The target was the nitroimidazole reductase NimA from Nocardiaceae, a member of the pyridoxamine 5'-phosphate oxidase superfamily.

Target sequence: MSEPVTHPGGEPLSEDRCWEHLATSNLGRLIVVVEGRPEVFPVNYAVGDRTVVFRTGEGDKLAELTVYPNIAFEVDHVDETLAWSVVLHGRARTLTHYDEIQRAEELDLHAWAPGEKYNFVVIEPADLTGRRFTRTPA

Starting nanobody, numbered sequentially along the chain: QVQLVESGGGLVQAEGSLRLSCLVSGDVELLPNAGWYRQAPGKQREFVARINYYGETKYADSVRGRFTISKDNSKKTLYLQMGSLQPEDTAVYYCRLHVRSIYWGQGTQVTVSS

Predicted structure:
Amino acid sequence: MSEPVTHPGGEPLSEDRCWEHLATSNLGRLIVVVEGRPEVFPVNYAVGDRTVVFRTGEGDKLAELTVYPNIAFEVDHVDETLAWSVVLHGRARTLTHYDEIQRAEELDLHAWAPGEKYNFVVIEPADLTGRRFTRTPA
Amino acid sequence: QVQLVESGGGLVQAEGSLRLSCLVSGDVELLPNAGWYRQAPGKQREFVARINYYGETKYADSVRGRFTISKDNSKKTLYLQMGSLQPEDTAVYYCRLHVRSIYWGQGTQVTVSS
């Protein structure tokens, strides 16, 4: 049995490979610093055009903020053959322009509350880093 | 860089079948959000079917039960099996891949005669 070739600490992903991996998942973690304290929000997201988009409902703590100028967003995956992670740094903002909202409505976002009022938040990246590990099944 | 090439279109009698293929090449390693759209003469391009990375599928109501989308990740190929074809299915069929951006194929003509 041949072992896959691996890099110490996993294989670094280019920006385009990071987006490819993000596009395969729909659950991530948004990290926001409020008054020096990190807050973590699991979100169901979709990839837009080199952006991350998710919904917030009325009453969500995230919906109280119009702009987060310094956020992190993390997604990872583990299965029998591989593991990967992507960390994105950037800003988040609530969409208010009709054309942006219309494009967000066309994304395949997970929806579990039909008729529920919501806003869209877009994460605009400044940078992405990611790593991928080849795994040998147990 | 990323190229989508459809094949398998053609002329077919009503109630017939066709299988479309879409080969993805270039700087893409995964097929996360892939699908088929169609455009009949004088109409807007419309959704037909999509498949996500995990193999979950979705269909337009007009094709549900007659069309099947599938993919082969190792061959970077997307398929649309079309059965019980009707003249209303006549259109140019386009492959679409949404990764970091949206990529479209050139389209393949499907013509269903009575």

All structures and binding outcomes described here were computed, not measured.

## Variant 1: positions 32, 54 and 101

For predicted binding, changing proline 32 to tyrosine, tyrosine 54 to histidine and serine 101 to asparagine was highly detrimental. In the starting nanobody, Pro32 rested against target Ala23 and Thr24, Tyr54 hydrogen-bonded to the Thr24 backbone, and Ser101 hydrogen-bonded to target Asp49. The variant could not be placed reliably on the target, and no single replacement could be blamed. The starting nanobody remained the parent sequence.

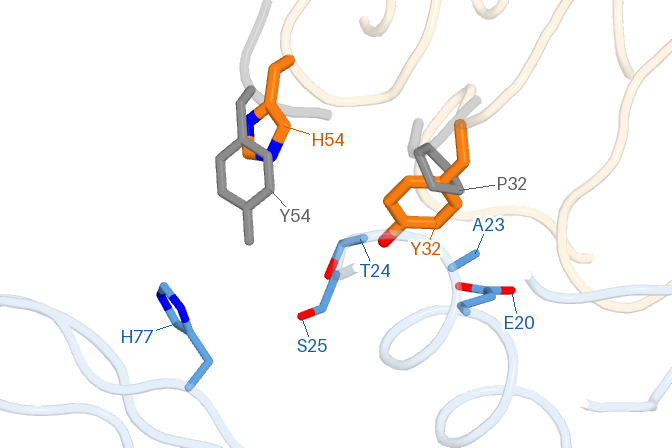
Proline 32 to tyrosine and tyrosine 54 to histidine, with old side chains gray, new ones orange and target residues, including Ala23, Thr24 and His77, blue. The close-ups each come from a single predicted structure, whose polar contacts are dashed; the discussion ignores those that don't recur across predictions.

## Variant 2: position 28

The computed binding outcome for valine 28 to isoleucine, compared with the parent sequence, was a gain. In CDR1, Val28 had only grazed Arg17 and Glu20 on a target helix, whereas Ile28 packed against Glu20. The extra carbon probably extended the side chain's reach while preserving its branched, nonpolar character. This variant became the parent sequence.

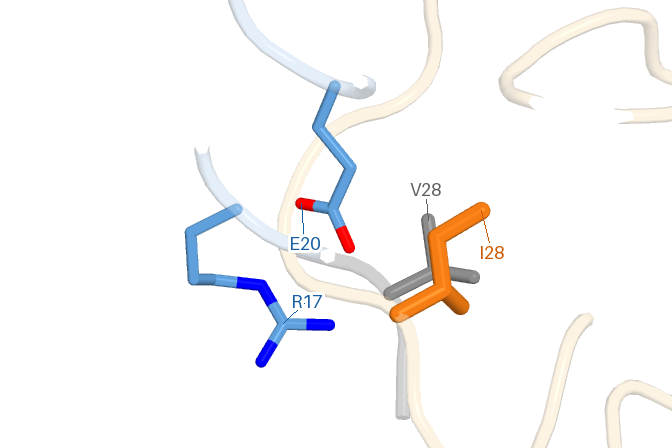
Valine 28 to isoleucine beside target Arg17 and Glu20.

## Variant 3: position 100

With arginine 100 changed to aspartate, predicted binding went down sharply. In CDR3, Arg100 had lain against target Asp16, Trp19 and Arg50, formed salt bridges with Asp16 and Glu20, and shared a backbone hydrogen bond with target Arg50. Losing that packing and charge pairing may have been too costly in this parent sequence, but no dependable pose emerged to confirm it.

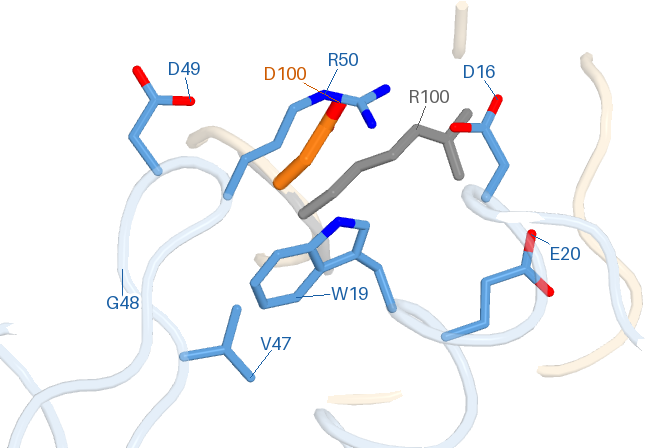
Arginine 100 to aspartate, overlaid on the earlier pose near target Asp16, Trp19, Glu20 and Arg50.

## Variant 4: position 32

Owing to the change of proline 32 to aspartate, the modelled complex weakened greatly. Asp32 kept contact with target Thr24 and hydrogen-bonded to its backbone, but gave up the packing against Ala23. Binder Ile28 and Val99 also lost their packing against target Glu20. A charged group probably suited the small, nonpolar Ala23 surface poorly, even with a new hydrogen bond.

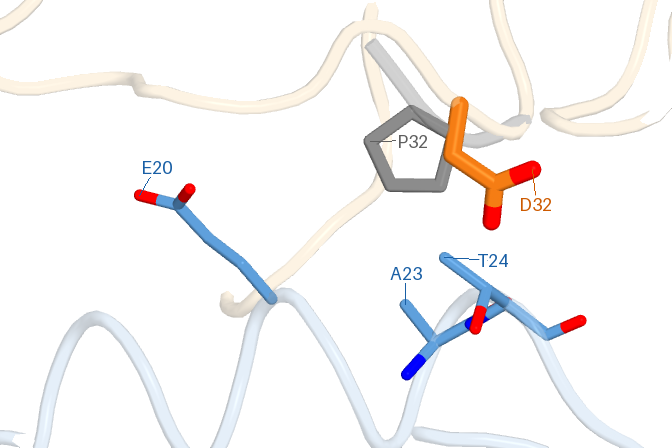
Proline 32 to aspartate beside target Glu20, Ala23 and Thr24.

## Variant 5: position 33

Changing asparagine 33 to proline was predicted to be very detrimental to binding. Asn33, in CDR1, had hydrogen-bonded to the backbone of target Ala23. Proline cannot donate a hydrogen bond and restricts the backbone, and either property may have mattered, although the variant's placement was too uncertain to tell.

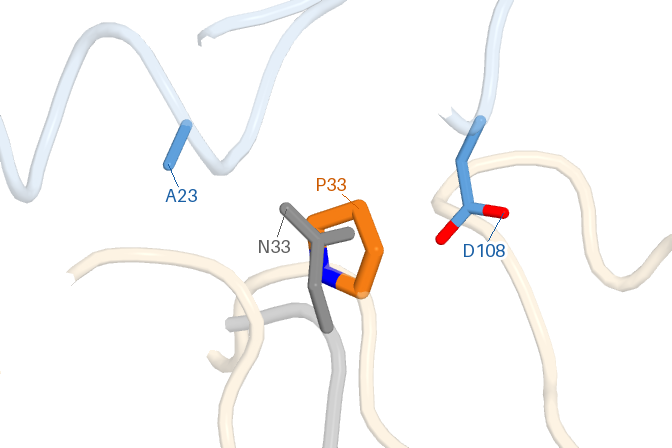
Asparagine 33 to proline near target Ala23 and Asp108.

## Variant 6: positions 32, 100 and 101

For proline 32 to alanine, arginine 100 to tyrosine and serine 101 to histidine, the predicted result against the parent sequence was a gain in binding. Ala32 still touched target Ala23. Tyr100 gave up the salt bridges but lay against target Asp16, Trp19, Glu20 and Arg50, keeping the backbone hydrogen bond. His101 preserved the bond to target Asp49 and added packing against the neighbouring Arg50.

Broader packing may have helped, as may removing a positive charge near target Arg17 and Arg50, but the contributions could not be separated. All three replacements were carried forward.

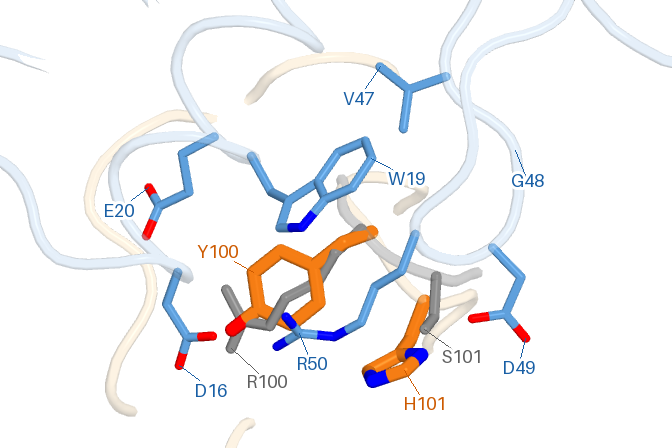
Arginine 100 to tyrosine and serine 101 to histidine near target Trp19, Glu20, Asp49 and Arg50.

## Variant 7: positions 99 and 101

On changing valine 99 to alanine and histidine 101 to arginine, computed binding went up. Val99 had packed against target Glu20, while Ala99 only brushed target Ala23 and Val47. Arg101 leaned on target Asp49, replacing the histidine's hydrogen bond there and its contact with target Arg50.

Elsewhere, binder Tyr54 gained hydrogen bonds to target Thr24 and Trp84, binder Arg96 took over from binder Arg50 in pairing with target Asp108, and binder Asn33 lost its hydrogen bond. The benefit may therefore have come from a wider readjustment. Both replacements entered the parent sequence.

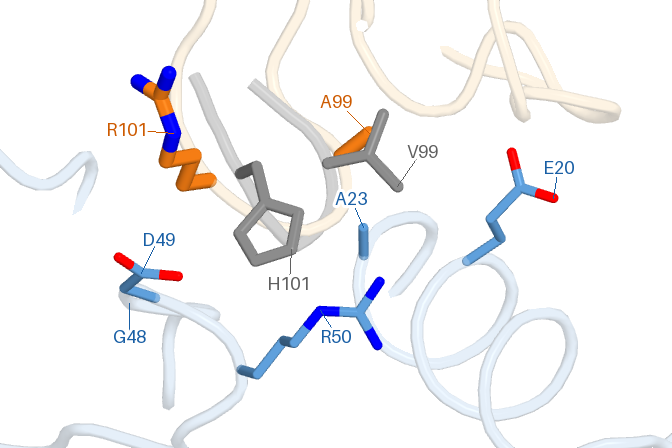
Valine 99 to alanine and histidine 101 to arginine near target Glu20, Ala23, Asp49 and Arg50.

## Variant 8: position 100

Through the change of tyrosine 100 to aspartate, the modelled complex strengthened. Asp100 shed the tyrosine's contacts with target Asp16, Arg17 and Glu20, but stayed against target Trp19 and Arg50, kept the backbone hydrogen bond and formed a salt bridge with that arginine. Binder Ile28 and Asn33 recovered their earlier contacts, while Tyr54 lost its bond to target Trp84.

Aspartate had fared badly here in variant 3. This time it displaced a different residue and had different neighbours, including Ala99 and Arg101, so its value apparently depended on context. It was carried forward.

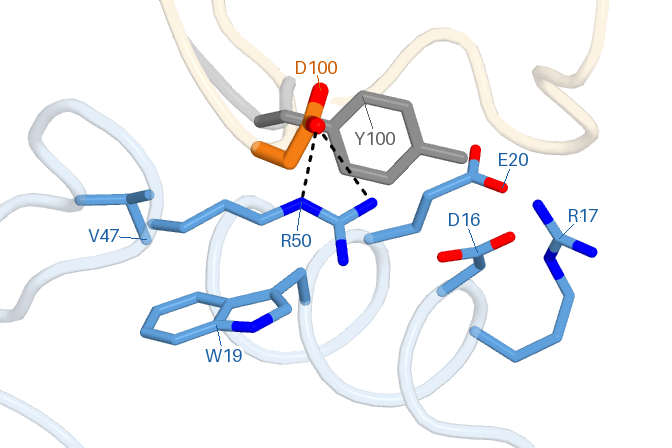
Tyrosine 100 to aspartate near target Arg17, Trp19, Glu20 and Arg50.

## Variant 9: positions 27, 29 and 100

For expected binding, changing aspartate 27 to glutamine, glutamate 29 to tyrosine and aspartate 100 to histidine was severely detrimental. Binder Asp27 and Glu29 had formed salt bridges with target Arg17, as Asp100 had with target Arg50. Removing these negative charges together plausibly left both arginines without partners, though there was no trustworthy pose to inspect.

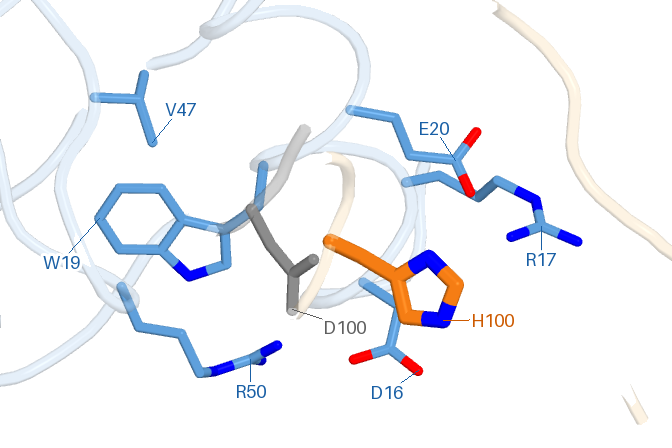
Aspartate 100 to histidine near target Trp19 and Arg50.

## Variant 10: positions 28 and 30

Relative to the parent sequence, the predicted binding outcome for isoleucine 28 to tyrosine and leucine 30 to asparagine was a large loss. Ile28 had packed against target Glu20, and Leu30 against Glu20 and His21, with a backbone hydrogen bond to Glu20. Both new residues made only glancing contact, the nanobody shifted, and its Ala32 came away from target Ala23 and Thr24. This helix face seemed to prefer aliphatic side chains.

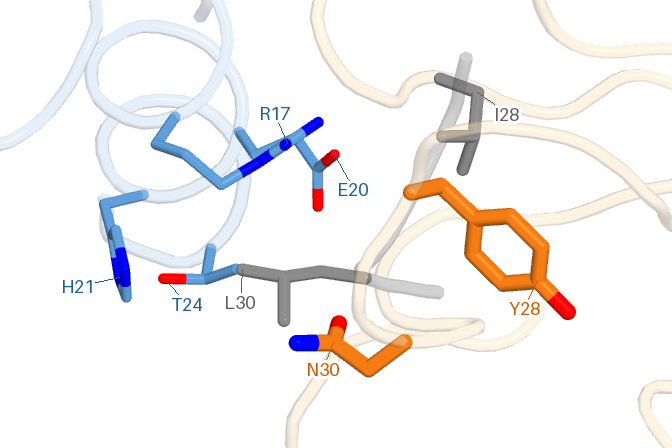
Isoleucine 28 to tyrosine and leucine 30 to asparagine beside target Arg17, Glu20, His21 and Thr24.

## Variant 11: positions 28, 54 and 98

With isoleucine 28 changed to asparagine, tyrosine 54 to asparagine and histidine 98 to methionine, predicted binding fell steeply. Asn28 scarcely reached target Glu20. Tyr54 had rested on target Thr24 and His77 and hydrogen-bonded to the latter, whereas the shorter Asn54 found no lasting partner. Met98 exchanged a hydrogen bond to the target Val47 backbone for packing against Leu107 and Asp108, which apparently did not offset the losses.

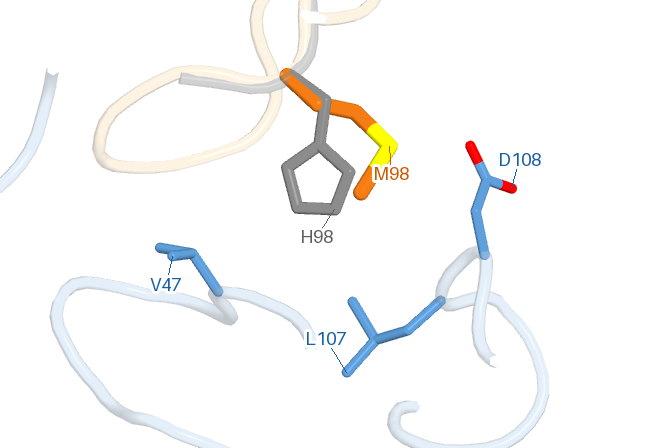
Histidine 98 to methionine near target Val47, Leu107 and Asp108.

## Variant 12: positions 100 and 101

As a result of changing aspartate 100 to tyrosine and arginine 101 to glycine, the computed complex weakened greatly. Asp100 and Arg101 had formed complementary salt bridges with target Arg50 and Asp49. Tyrosine had been acceptable at position 100 earlier, which cast suspicion on the flexible glycine, but that replacement was not tested alone and the variant had no reliable pose.

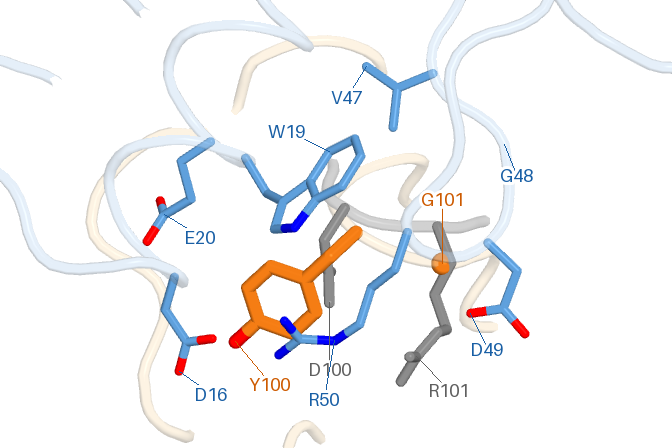
Aspartate 100 to tyrosine and arginine 101 to glycine near target Trp19, Asp49 and Arg50.

## Variant 13: position 102

For modelled binding, changing isoleucine 102 to arginine was strongly detrimental. Ile102, in CDR3, had only skimmed target Glu106 and Leu107. Arg102 formed a salt bridge with Glu106, but binder Arg101 lost its own with target Asp49, and binder Ala32 lost its packing against target Thr24. The new charge pair may have come at the expense of more useful contacts.

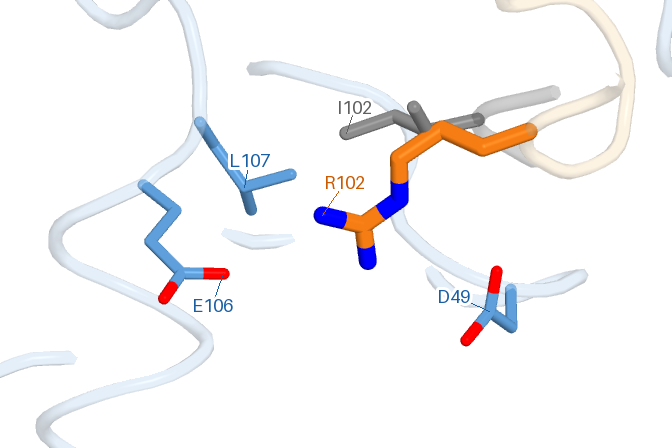
Isoleucine 102 to arginine near target Asp49, Glu106 and Leu107.

## Variant 14: positions 29, 32 and 53

The computed outcome for glutamate 29 to asparagine, alanine 32 to leucine and tyrosine 53 to phenylalanine was a heavy loss of binding against the parent sequence. Glu29 had paired with target Arg17, Ala32 had fitted against target Ala23 and Thr24, and Tyr53 had also touched Thr24. Lost charge pairing or crowding by leucine could have been responsible, but the binding geometry remained unresolved.

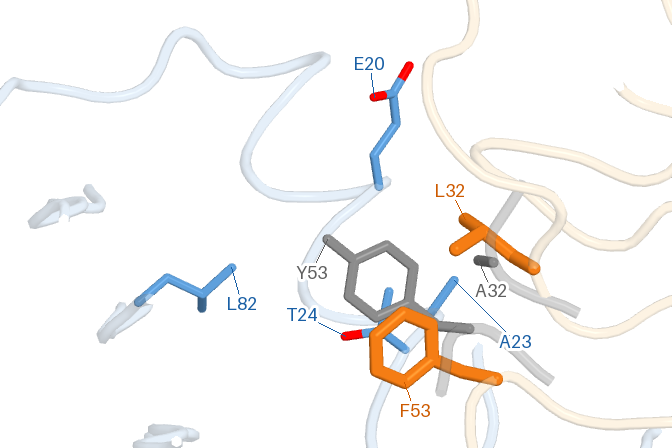
Alanine 32 to leucine and tyrosine 53 to phenylalanine near target Ala23, Thr24 and Leu82.

## Variant 15: positions 28, 54 and 96

After isoleucine 28 was changed to asparagine, tyrosine 54 to leucine and arginine 96 to lysine, expected binding dropped sharply. Asn28 again made only faint contact. Leu54 did not maintain the tyrosine's contacts with target Thr24 and His77, and Lys96 lost the arginine's hydrogen bond to the target Glu106 backbone. Keeping hydrophobicity or charge was thus not enough to keep these contacts in this combination.

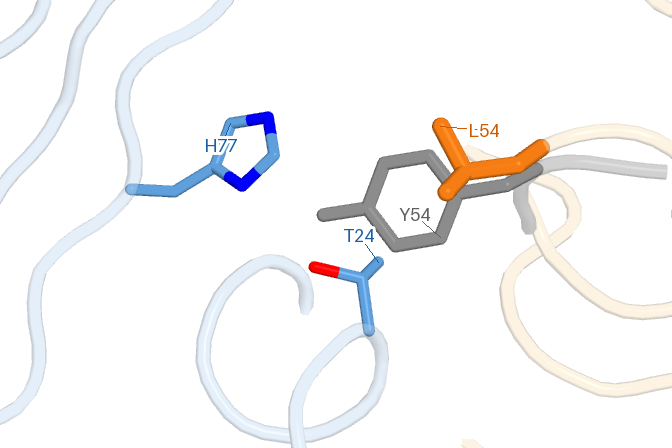
Tyrosine 54 to leucine near target Thr24 and His77.

## Variant 16: positions 32, 50 and 98

Owing to the changes of alanine 32 to asparagine, arginine 50 to lysine and histidine 98 to tyrosine, the predicted complex weakened. Binder Lys50 kept the salt bridge with target Asp108, Tyr98 kept the bond to the target Val47 backbone while adding packing, and Asn32 hydrogen-bonded to the target Ala23 backbone. However, binder Asn33 lost its own bond to Ala23, and Ile28 its packing against target Glu20. The new contacts may simply have displaced better ones.

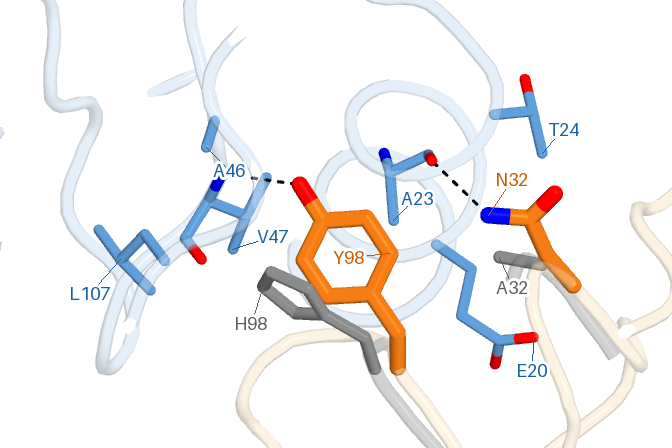
Alanine 32 to asparagine and histidine 98 to tyrosine near target Ala23, Thr24 and Val47.

## Variant 17: positions 28, 54 and 100

Changing isoleucine 28 to valine, tyrosine 54 to arginine and aspartate 100 to glycine was highly detrimental to predicted binding. Val28 again fell short of packing against target Glu20, and Arg54 merely brushed target Asn26. Gly100 retained the backbone hydrogen bond with target Arg50 but lost the salt bridge and packing. The nanobody shifted, perhaps because all its binding loops lost support at once.

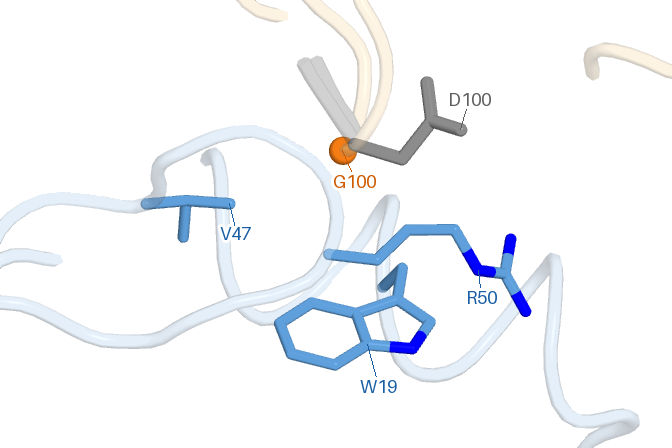
Aspartate 100 to glycine near target Trp19, Val47 and Arg50.

## Variant 18: positions 55, 98 and 101

For glycine 55 to aspartate, histidine 98 to leucine and arginine 101 to asparagine, the modelled binding outcome against the parent sequence was a large loss. Position 55 made no stable target contact before or after. The nanobody adopted a different pose, with Leu98 against target Ala63 and Asn101 just reaching target Val67. Losing the links to target Val47 and Asp49 may have released CDR3 from its site.

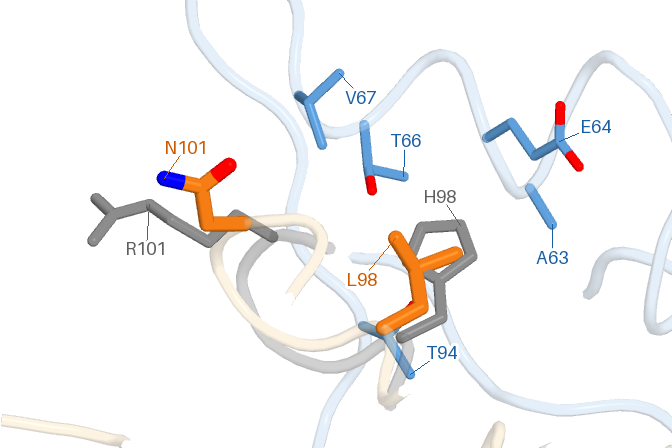
Histidine 98 to leucine and arginine 101 to asparagine near target Ala63 and Val67, with the old binder overlaid on the new pose.

## What the predictions favored

The best design was variant 8, predicted to bind far better than the starting nanobody. It carried valine 28 to isoleucine, proline 32 to alanine, valine 99 to alanine, arginine 100 to aspartate and serine 101 to arginine.

Final sequence: QVQLVESGGGLVQAEGSLRLSCLVSGDIELLANAGWYRQAPGKQREFVARINYYGETKYADSVRGRFTISKDNSKKTLYLQMGSLQPEDTAVYYCRLHADRIYWGQGTQVTVSS

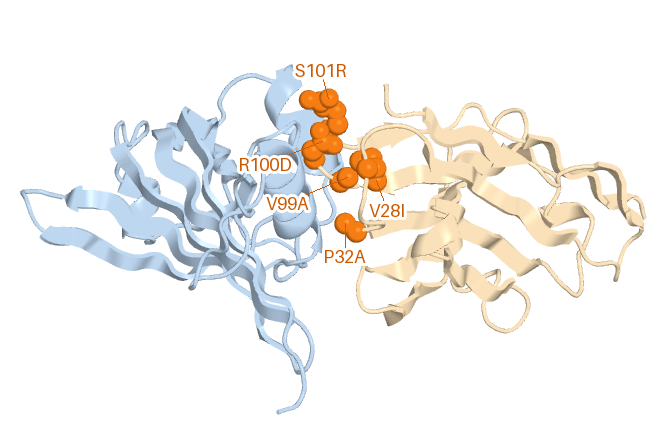
The whole final complex, with the target pale blue, the binder pale orange and side chains that differ from the start as orange spheres.

Along the target helix from Arg17 to Thr24, the predictions favored a CDR1 with acidic residues at 27 and 29, aliphatic ones at 28 and 30, a small nonpolar one at 32 and a hydrogen-bonding asparagine at 33. In CDR2, they favored keeping Tyr54 against target Thr24 and His77. In CDR3, they favored Arg96 and His98 bonding to the target backbone, followed by Ala99 and an Asp100 and Arg101 pair matching target Arg50 and Asp49. Only Ile28 and Asp100 were isolated as improvements, the latter in just one context, and most other preferences were inferred from combined replacements.

The predictions disfavored aspartate at binder position 32, proline at 33 and arginine at 102, along with combinations that removed Tyr54, the aliphatic CDR1 packing or the complementary charges. A new hydrogen bond or salt bridge was not enough by itself, and had to be weighed against the contacts lost elsewhere.